# Mutating a nanobody against antitoxin HicB

The target was the antitoxin HicB from Spirochaetota, possibly a single domain of it.

Target sequence: MLEYLSFIGEVDFDEGASTFYGKVINANILISFRGRTVEELVQSFHDVVDTYVEDCRQEGREPEKPYSGKITVRLEPTVHKRVAIKAASCKKSMNEYLAKLIERDTADLASACP

Starting nanobody, numbered sequentially rather than by an antibody scheme: QVQLVESGGGSVQAGGSLRLSCAASGNISSLRVMGWFRQAPGKEREGVAALTSSGALKYYADSVKGRFTVSLDNAKNTVYLQMNSLKPEDTALYYCAAQGSYIGGGYLEDDGYDYWGQGTQVTVSA

A model of the two together, with the target as the first chain:
Amino acid sequence: MLEYLSFIGEVDFDEGASTFYGKVINANILISFRGRTVEELVQSFHDVVDTYVEDCRQEGREPEKPYSGKITVRLEPTVHKRVAIKAASCKKSMNEYLAKLIERDTADLASACP
Amino acid sequence: QVQLVESGGGSVQAGGSLRLSCAASGNISSLRVMGWFRQAPGKEREGVAALTSSGALKYYADSVKGRFTVSLDNAKNTVYLQMNSLKPEDTALYYCAAQGSYIGGGYLEDDGYDYWGQGTQVTVSA
Repeated sequence: MLEYLSFIGEVDFDEGASTFYGKVINANILISFRGRTVEELVQSFHDVVDTYVEDCRQEGREPEKPYSGKITVRLEPTVHKRVAIKAASCKKSMNEYLAKLIERDTADLASACP
Repeated sequence: QVQLVESGGGSVQAGGSLRLSCAASGNISSLRVMGWFRQAPGKEREGVAALTSSGALKYYADSVKGRFTVSLDNAKNTVYLQMNSLKPEDTALYYCAAQGSYIGGGYLEDDGYDYWGQGTQVTVSA
């Protein structure tokens, strides 16, 4: 993955076109980039992010927030009950308990998936 | 949905000028890049010019640099292509196009554009 100005670019190689293709994964707006070499790809990524940020500045708007911090999850009823009990034992709301748990689990983005 | 309608095409002699217009309507607040493309008979469609929604960043094909100028009138939601010093090889059907995304290294490539007009003919006689 590539990073620039807090934007994260996920990269794939298109064998048919002999071209690297990338997309920004942490923005609500669609931002992509391409290059035939790694150097071209990285430059294209930086350029498109700079273009987006400058466009926002010229229009007087902040770059779009990729995430609101609010999500909805569906849990099995028995898991939901355990979350409620565990949160109460820690003197937290379920929201506070889950937010802390998620924060700790996601602190290392390179760690194995659950 | 976005609708794009071109106008301003016609016939001129070499050395002349034309201004193409592209009026955008519908869900236009989501558009980020607008562009002009052209297709001559027997040739593939090629990018001519593009600009970002702010109008601050503009891109041109080498074949038209210094002769063509792309611009935006936000109040009328209209993109213009001013074509000066026209040559017979500029003869083509000119399309307006728009997209809701940014594509680094691809603003003059047609595979990134979601919305297209029906085209306006430009004919330049020797």

Every structure and binding effect described here was computed, and none was measured.

## CDR3 and the target strand

The first step, G105I in the binder's CDR3, was predicted to be damaging, so the starting design was retained. The glycine had only grazed target R34 and S44, and with isoleucine the nanobody could not be placed reliably. A branched side chain may not fit here, or the loop may need glycine's backbone freedom.

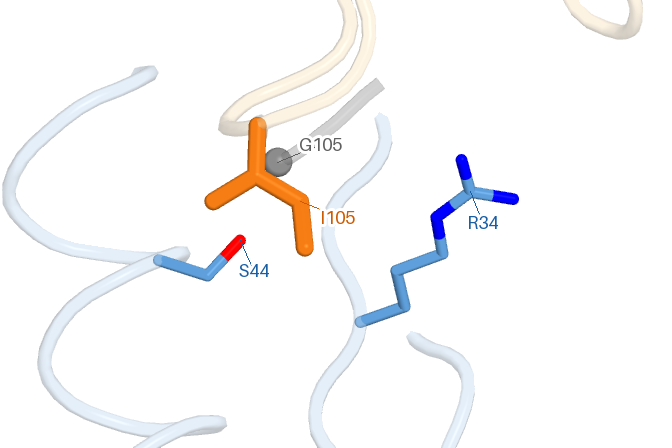
G105I beside target R34 and S44, with the old side chain in gray, the new one in orange and target residues in blue. Only one of the repeated predictions is pictured each time, with dashes for its possible hydrogen bonds; only those that persist from model to model count as bonds in the text.

G112A, farther along CDR3, outperformed the starting design in silico and was carried forward. Neither glycine nor alanine touched the target consistently, so the contacts did not explain the gain. Alanine may have steadied the loop by limiting its conformations.

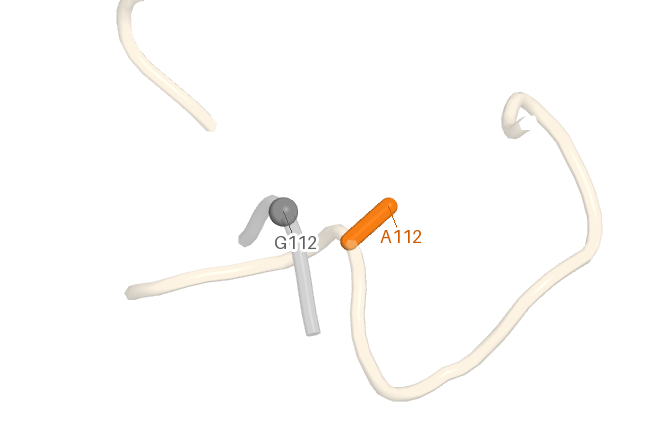
G112A, with no target residue close enough to draw.

The next mutation, E109A, was predicted to be advantageous and joined G112A in the best design so far. The glutamate had found no lasting partner on the target, and the alanine merely brushed target R34. Such a marginal contact hardly accounted for the result, though shedding an unpaired charge near the interface might have helped.

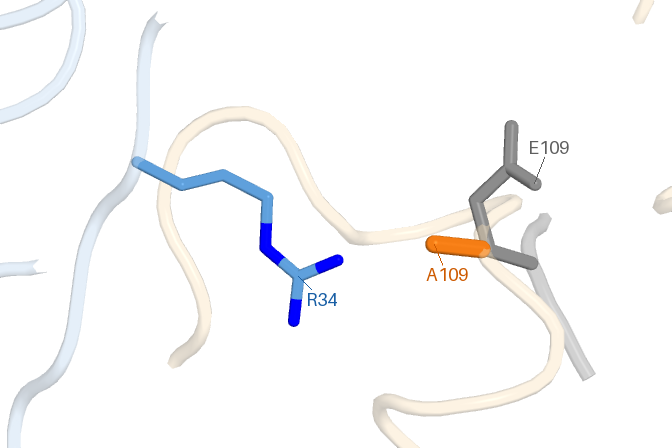
E109A shown with target R34.

I103M underperformed the best design so far by a wide margin in silico. Isoleucine had lightly touched target S32 and V48, whereas methionine rested against S32. Binder T52 also gained packing against target D55, and binder G104 a backbone hydrogen bond to target S44. These additions left the decline unexplained; perhaps the β-branched isoleucine held the loop in an extended shape better than flexible methionine.

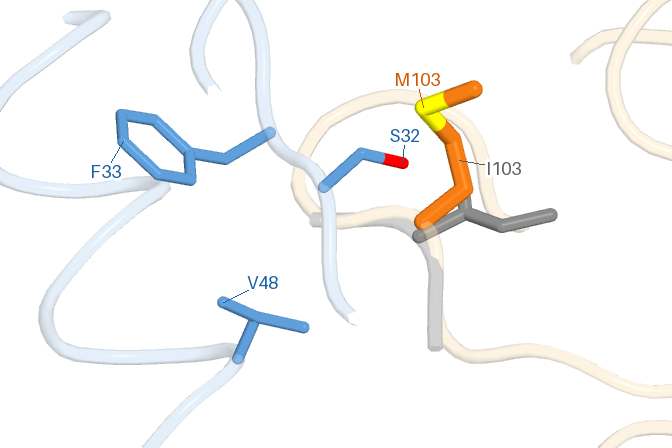
I103M among target S32, F33 and V48.

S101G was predicted to be tolerated, with essentially no change, and was not adopted. Serine had leaned on target L30, which glycine scarcely reached. Binder Y102 lost its packing against target I31, while binder R32 gained contact with target I29. The serine hydroxyl therefore seemed dispensable.

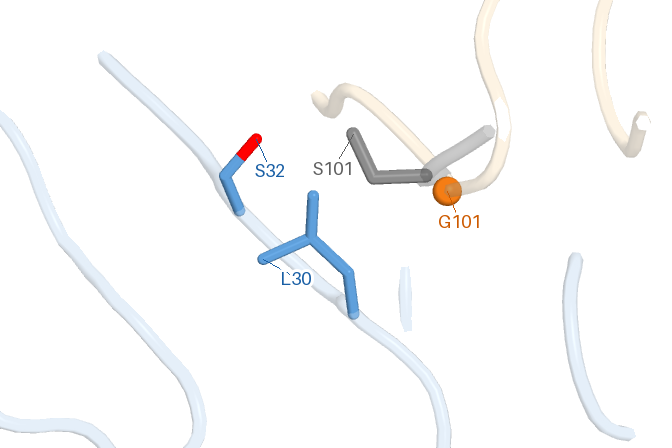
S101G next to target L30 and S32.

## CDR2 and the target helix

In CDR2, S53T was predicted to be severely damaging and was dropped. Serine had hydrogen-bonded to D55 and E59, which lie on the same face of a target helix, but threonine made no persistent contact. Both residues carry a hydroxyl, so the extra methyl group probably prevented the geometry needed to reach the carboxylates.

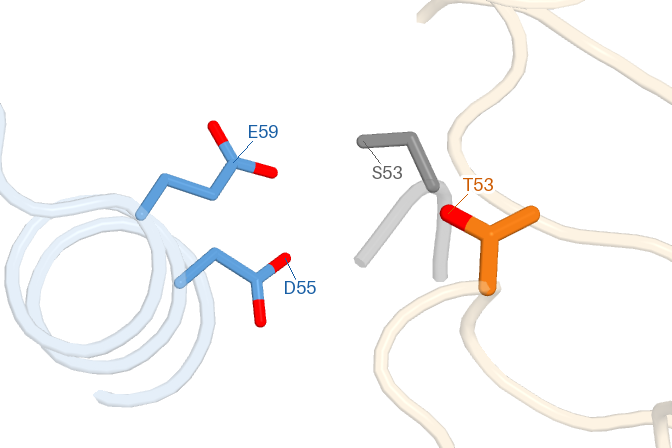
S53T with target D55 and E59.

## CDR3 around target L30, S32 and R34

G105P underperformed in silico and was set aside. Where glycine had skimmed target R34 and S44, proline packed against R34. Binder Y107 gained packing and a hydrogen bond with target T51, and binder T52 settled against target D55.

However, binder G104 lost its main-chain pairing with target R34, and binder Y102 lost a backbone hydrogen bond to target S32. This stretch of CDR3 lay against the target much like an added β-strand, and the new contacts apparently could not compensate for disturbing it.

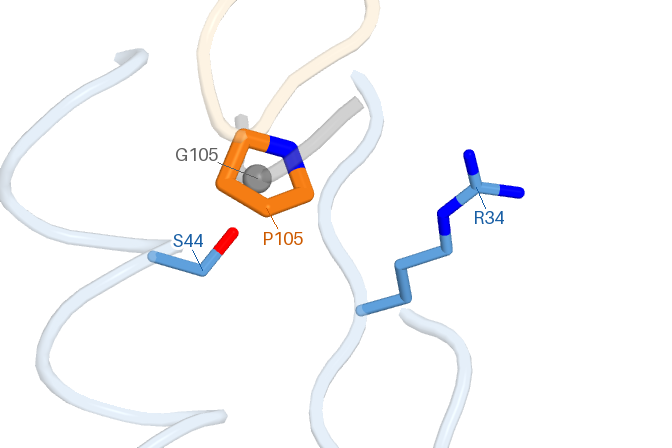
G105P near target R34 and S44.

At the neighboring position, G106S was predicted to be highly damaging and was not kept. Glycine's faint contact with target R34 disappeared, and serine found no replacement. The same bonds, from binder Y102 to target S32 and from binder G104 to target R34, were lost again. This suggested that a side chain here distorted the adjoining backbone.

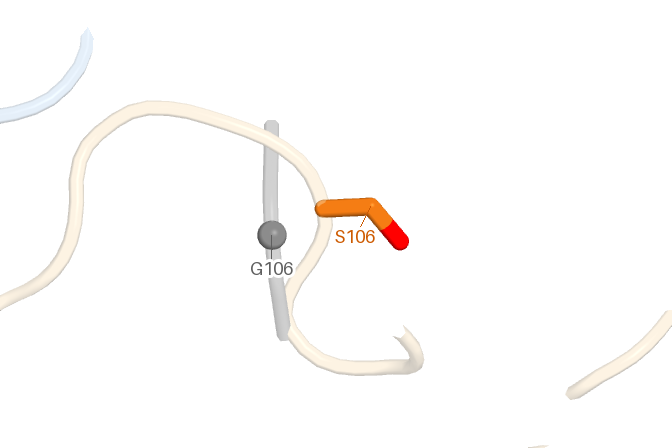
G106S, with the old binder laid onto the new pose and no target residue near enough to draw.

S101P underperformed drastically in silico, and serine stayed. The serine had sat against target L30, but the proline variant gave no trustworthy arrangement of the complex. Since glycine had been tolerated, the likely problem was proline's ring, which restricts the backbone and removes its amide hydrogen, here immediately beside the strand-pairing binder Y102.

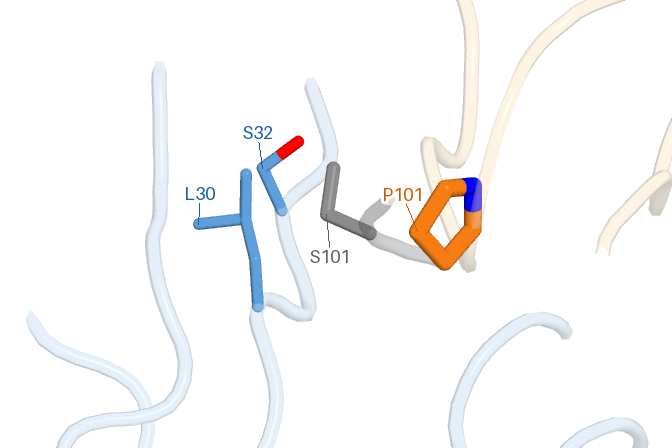
S101P alongside target L30 and S32.

The step to G100K was predicted to be damaging and went no further. Glycine had just reached target L30, while lysine engaged nothing consistently, and binder Y102 lost a backbone hydrogen bond to target S32. The long, charged side chain may have shifted the loop without finding an acidic partner.

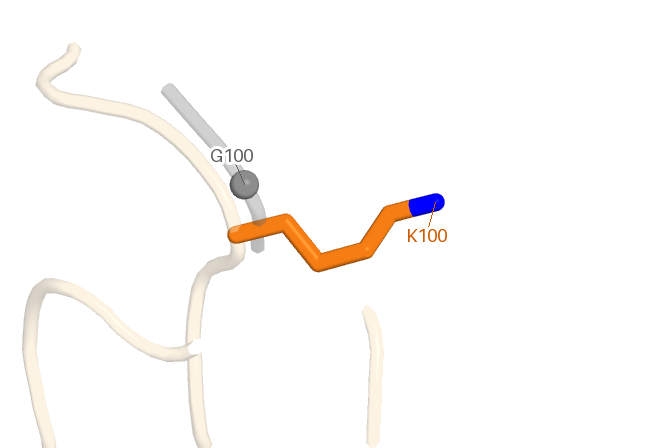
G100K, with no target residue within drawing range.

G105D was predicted to be strongly damaging and was discarded. In place of glycine's glancing contacts with target R34 and S44, there was no dependable model to inspect. A nearby arginine might have seemed inviting for aspartate, but hydrophobic, cyclic and acidic replacements had now all fared worse. A need for glycine's small size or flexibility was the simplest reading.

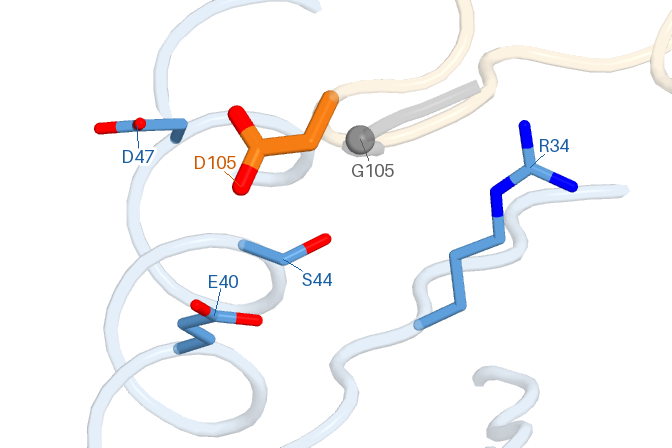
G105D with target R34, E40, S44 and D47.

S101V was predicted to be tolerated, coming out about level with the best design so far, which kept its serine. Valine extended the packing from target L30 to I31 and S32, as might suit a nonpolar side chain on this partly hydrophobic stretch. Meanwhile, binder S53 lost its hydrogen bond to target E59, and the effects may have canceled.

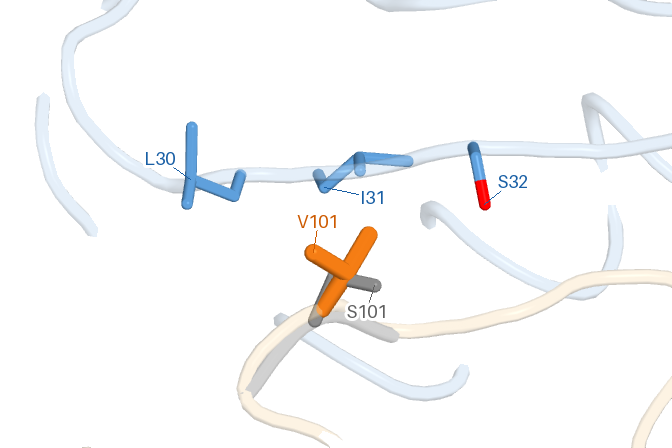
S101V beside target L30, I31 and S32.

A112T underperformed in silico, leaving alanine in place. In this background alanine made a fleeting contact with target R34, and threonine did no more. Binder Y102 lost a backbone hydrogen bond to target S32, which hinted at an indirect effect on loop shape. Alanine seemed to suit the loop better than either flexible glycine or branched threonine.

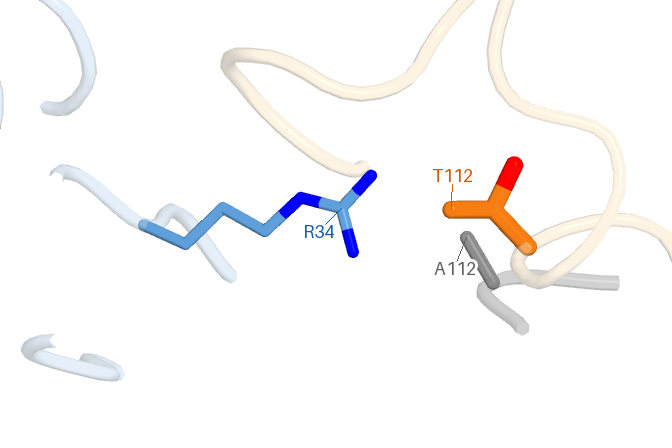
A112T shown with target R34.

## The CDR2 backbone at target D55

S54G outperformed the best design so far in silico and was carried forward with E109A and G112A. Glycine gave up serine's side-chain hydrogen bond to target D55 and its packing against E59, but preserved the backbone hydrogen bonds to both.

Binder S53 and G55 gained backbone hydrogen bonds to target D55, and binder A56 took over from L57 in packing against target T51. Glycine probably let the loop curl more closely around D55, whose carboxylate is a good acceptor for a run of backbone amides.

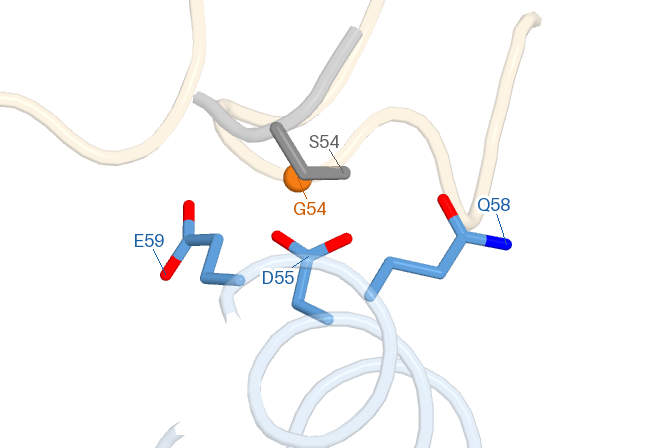
S54G with target D55, Q58 and E59.

## CDR3 near target V48, T51 and R34

Y107F was predicted to be damaging, so tyrosine remained. It had been in marginal contact with target V48 and T51, whereas phenylalanine held no stable contact. Binder A56 and Y102 both lost their packing against T51 as well. The hydroxyl may have helped position the ring and its surroundings, although it had no steady hydrogen bond to the target in this background.

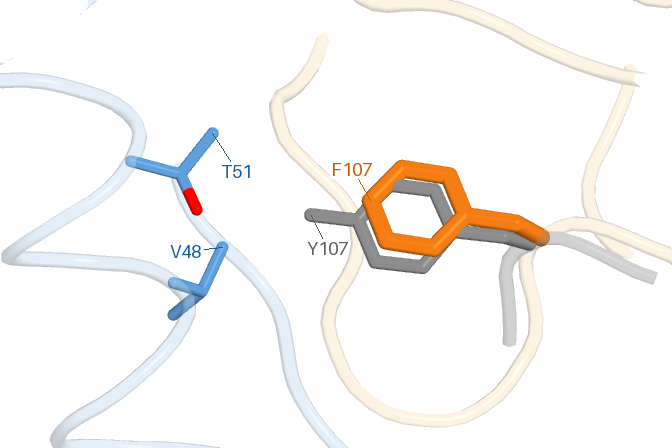
Y107F near target V48 and T51.

G106R underperformed heavily in silico and was rejected. Glycine had only brushed target R34, but arginine pressed against it, bringing positive charges together. Binder D111 lost its salt bridge to R34, binder G104 its main-chain pairing with R34, and binder Y102 a backbone hydrogen bond to target S32. Repulsion plausibly contributed, but neutral serine had broken the same hydrogen bonds, so losing glycine was probably the shared cause.

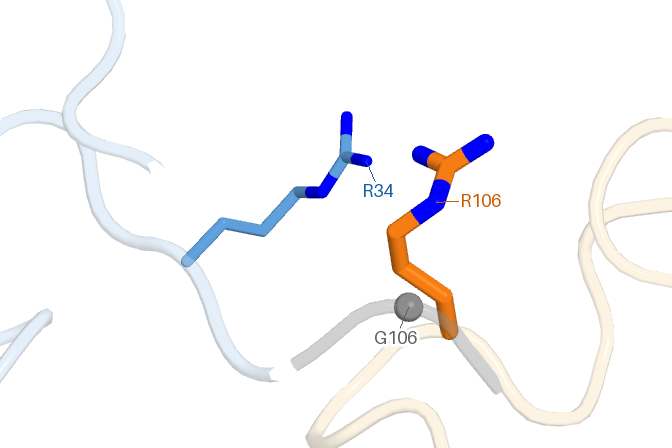
G106R beside target R34.

## The whole interface

The best design overall carried S54G, E109A and G112A. It far outperformed the starting nanobody in silico, and its interface was predicted with moderate confidence.

Final sequence: QVQLVESGGGSVQAGGSLRLSCAASGNISSLRVMGWFRQAPGKEREGVAALTSGGALKYYADSVKGRFTVSLDNAKNTVYLQMNSLKPEDTALYYCAAQGSYIGGGYLADDAYDYWGQGTQVTVSA

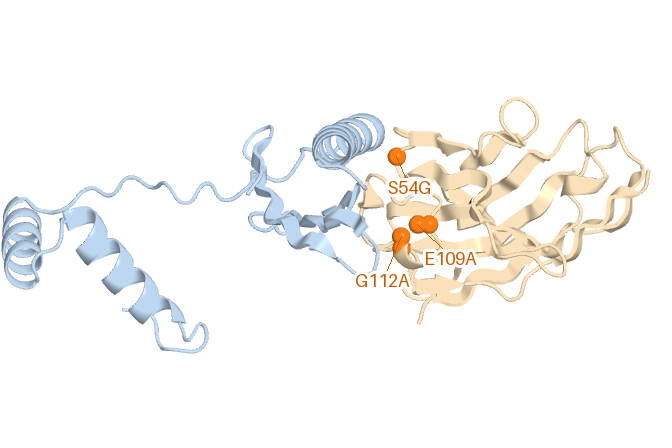
The whole final complex, with the target in pale blue, the binder in pale orange and the side chains that differ from the start as orange spheres.

The predictions favored a binder that engaged both the target's strand and its acidic helix, relying heavily on backbone hydrogen bonds. In CDR3, Y102 paired its main chain with target L30 and S32, and G104 did so with S32 and R34. Y102 also packed against target I29, I31, T51, Y52 and D55 and hydrogen-bonded to D55, while binder D111 supplied an acidic partner for R34. These binder positions were never mutated, so the case for tyrosine, glycine and an acid rested on modeled contacts alone.

In CDR2, the predictions favored small residues from T52 to A56 around target D55 and E59, particularly serine at 53 and glycine at 54. Elsewhere in the binder they favored glycine at 100, 105 and 106, isoleucine over methionine at 103, tyrosine over phenylalanine at 107, and alanine at 109 and 112. Position 101 accepted serine, glycine or valine.

The predictions argued against proline at binder 101, threonine at 53 or 112, and a positive charge crowding target R34. They also disfavored extra packing that came at the cost of the backbone hydrogen bonds along the target strand.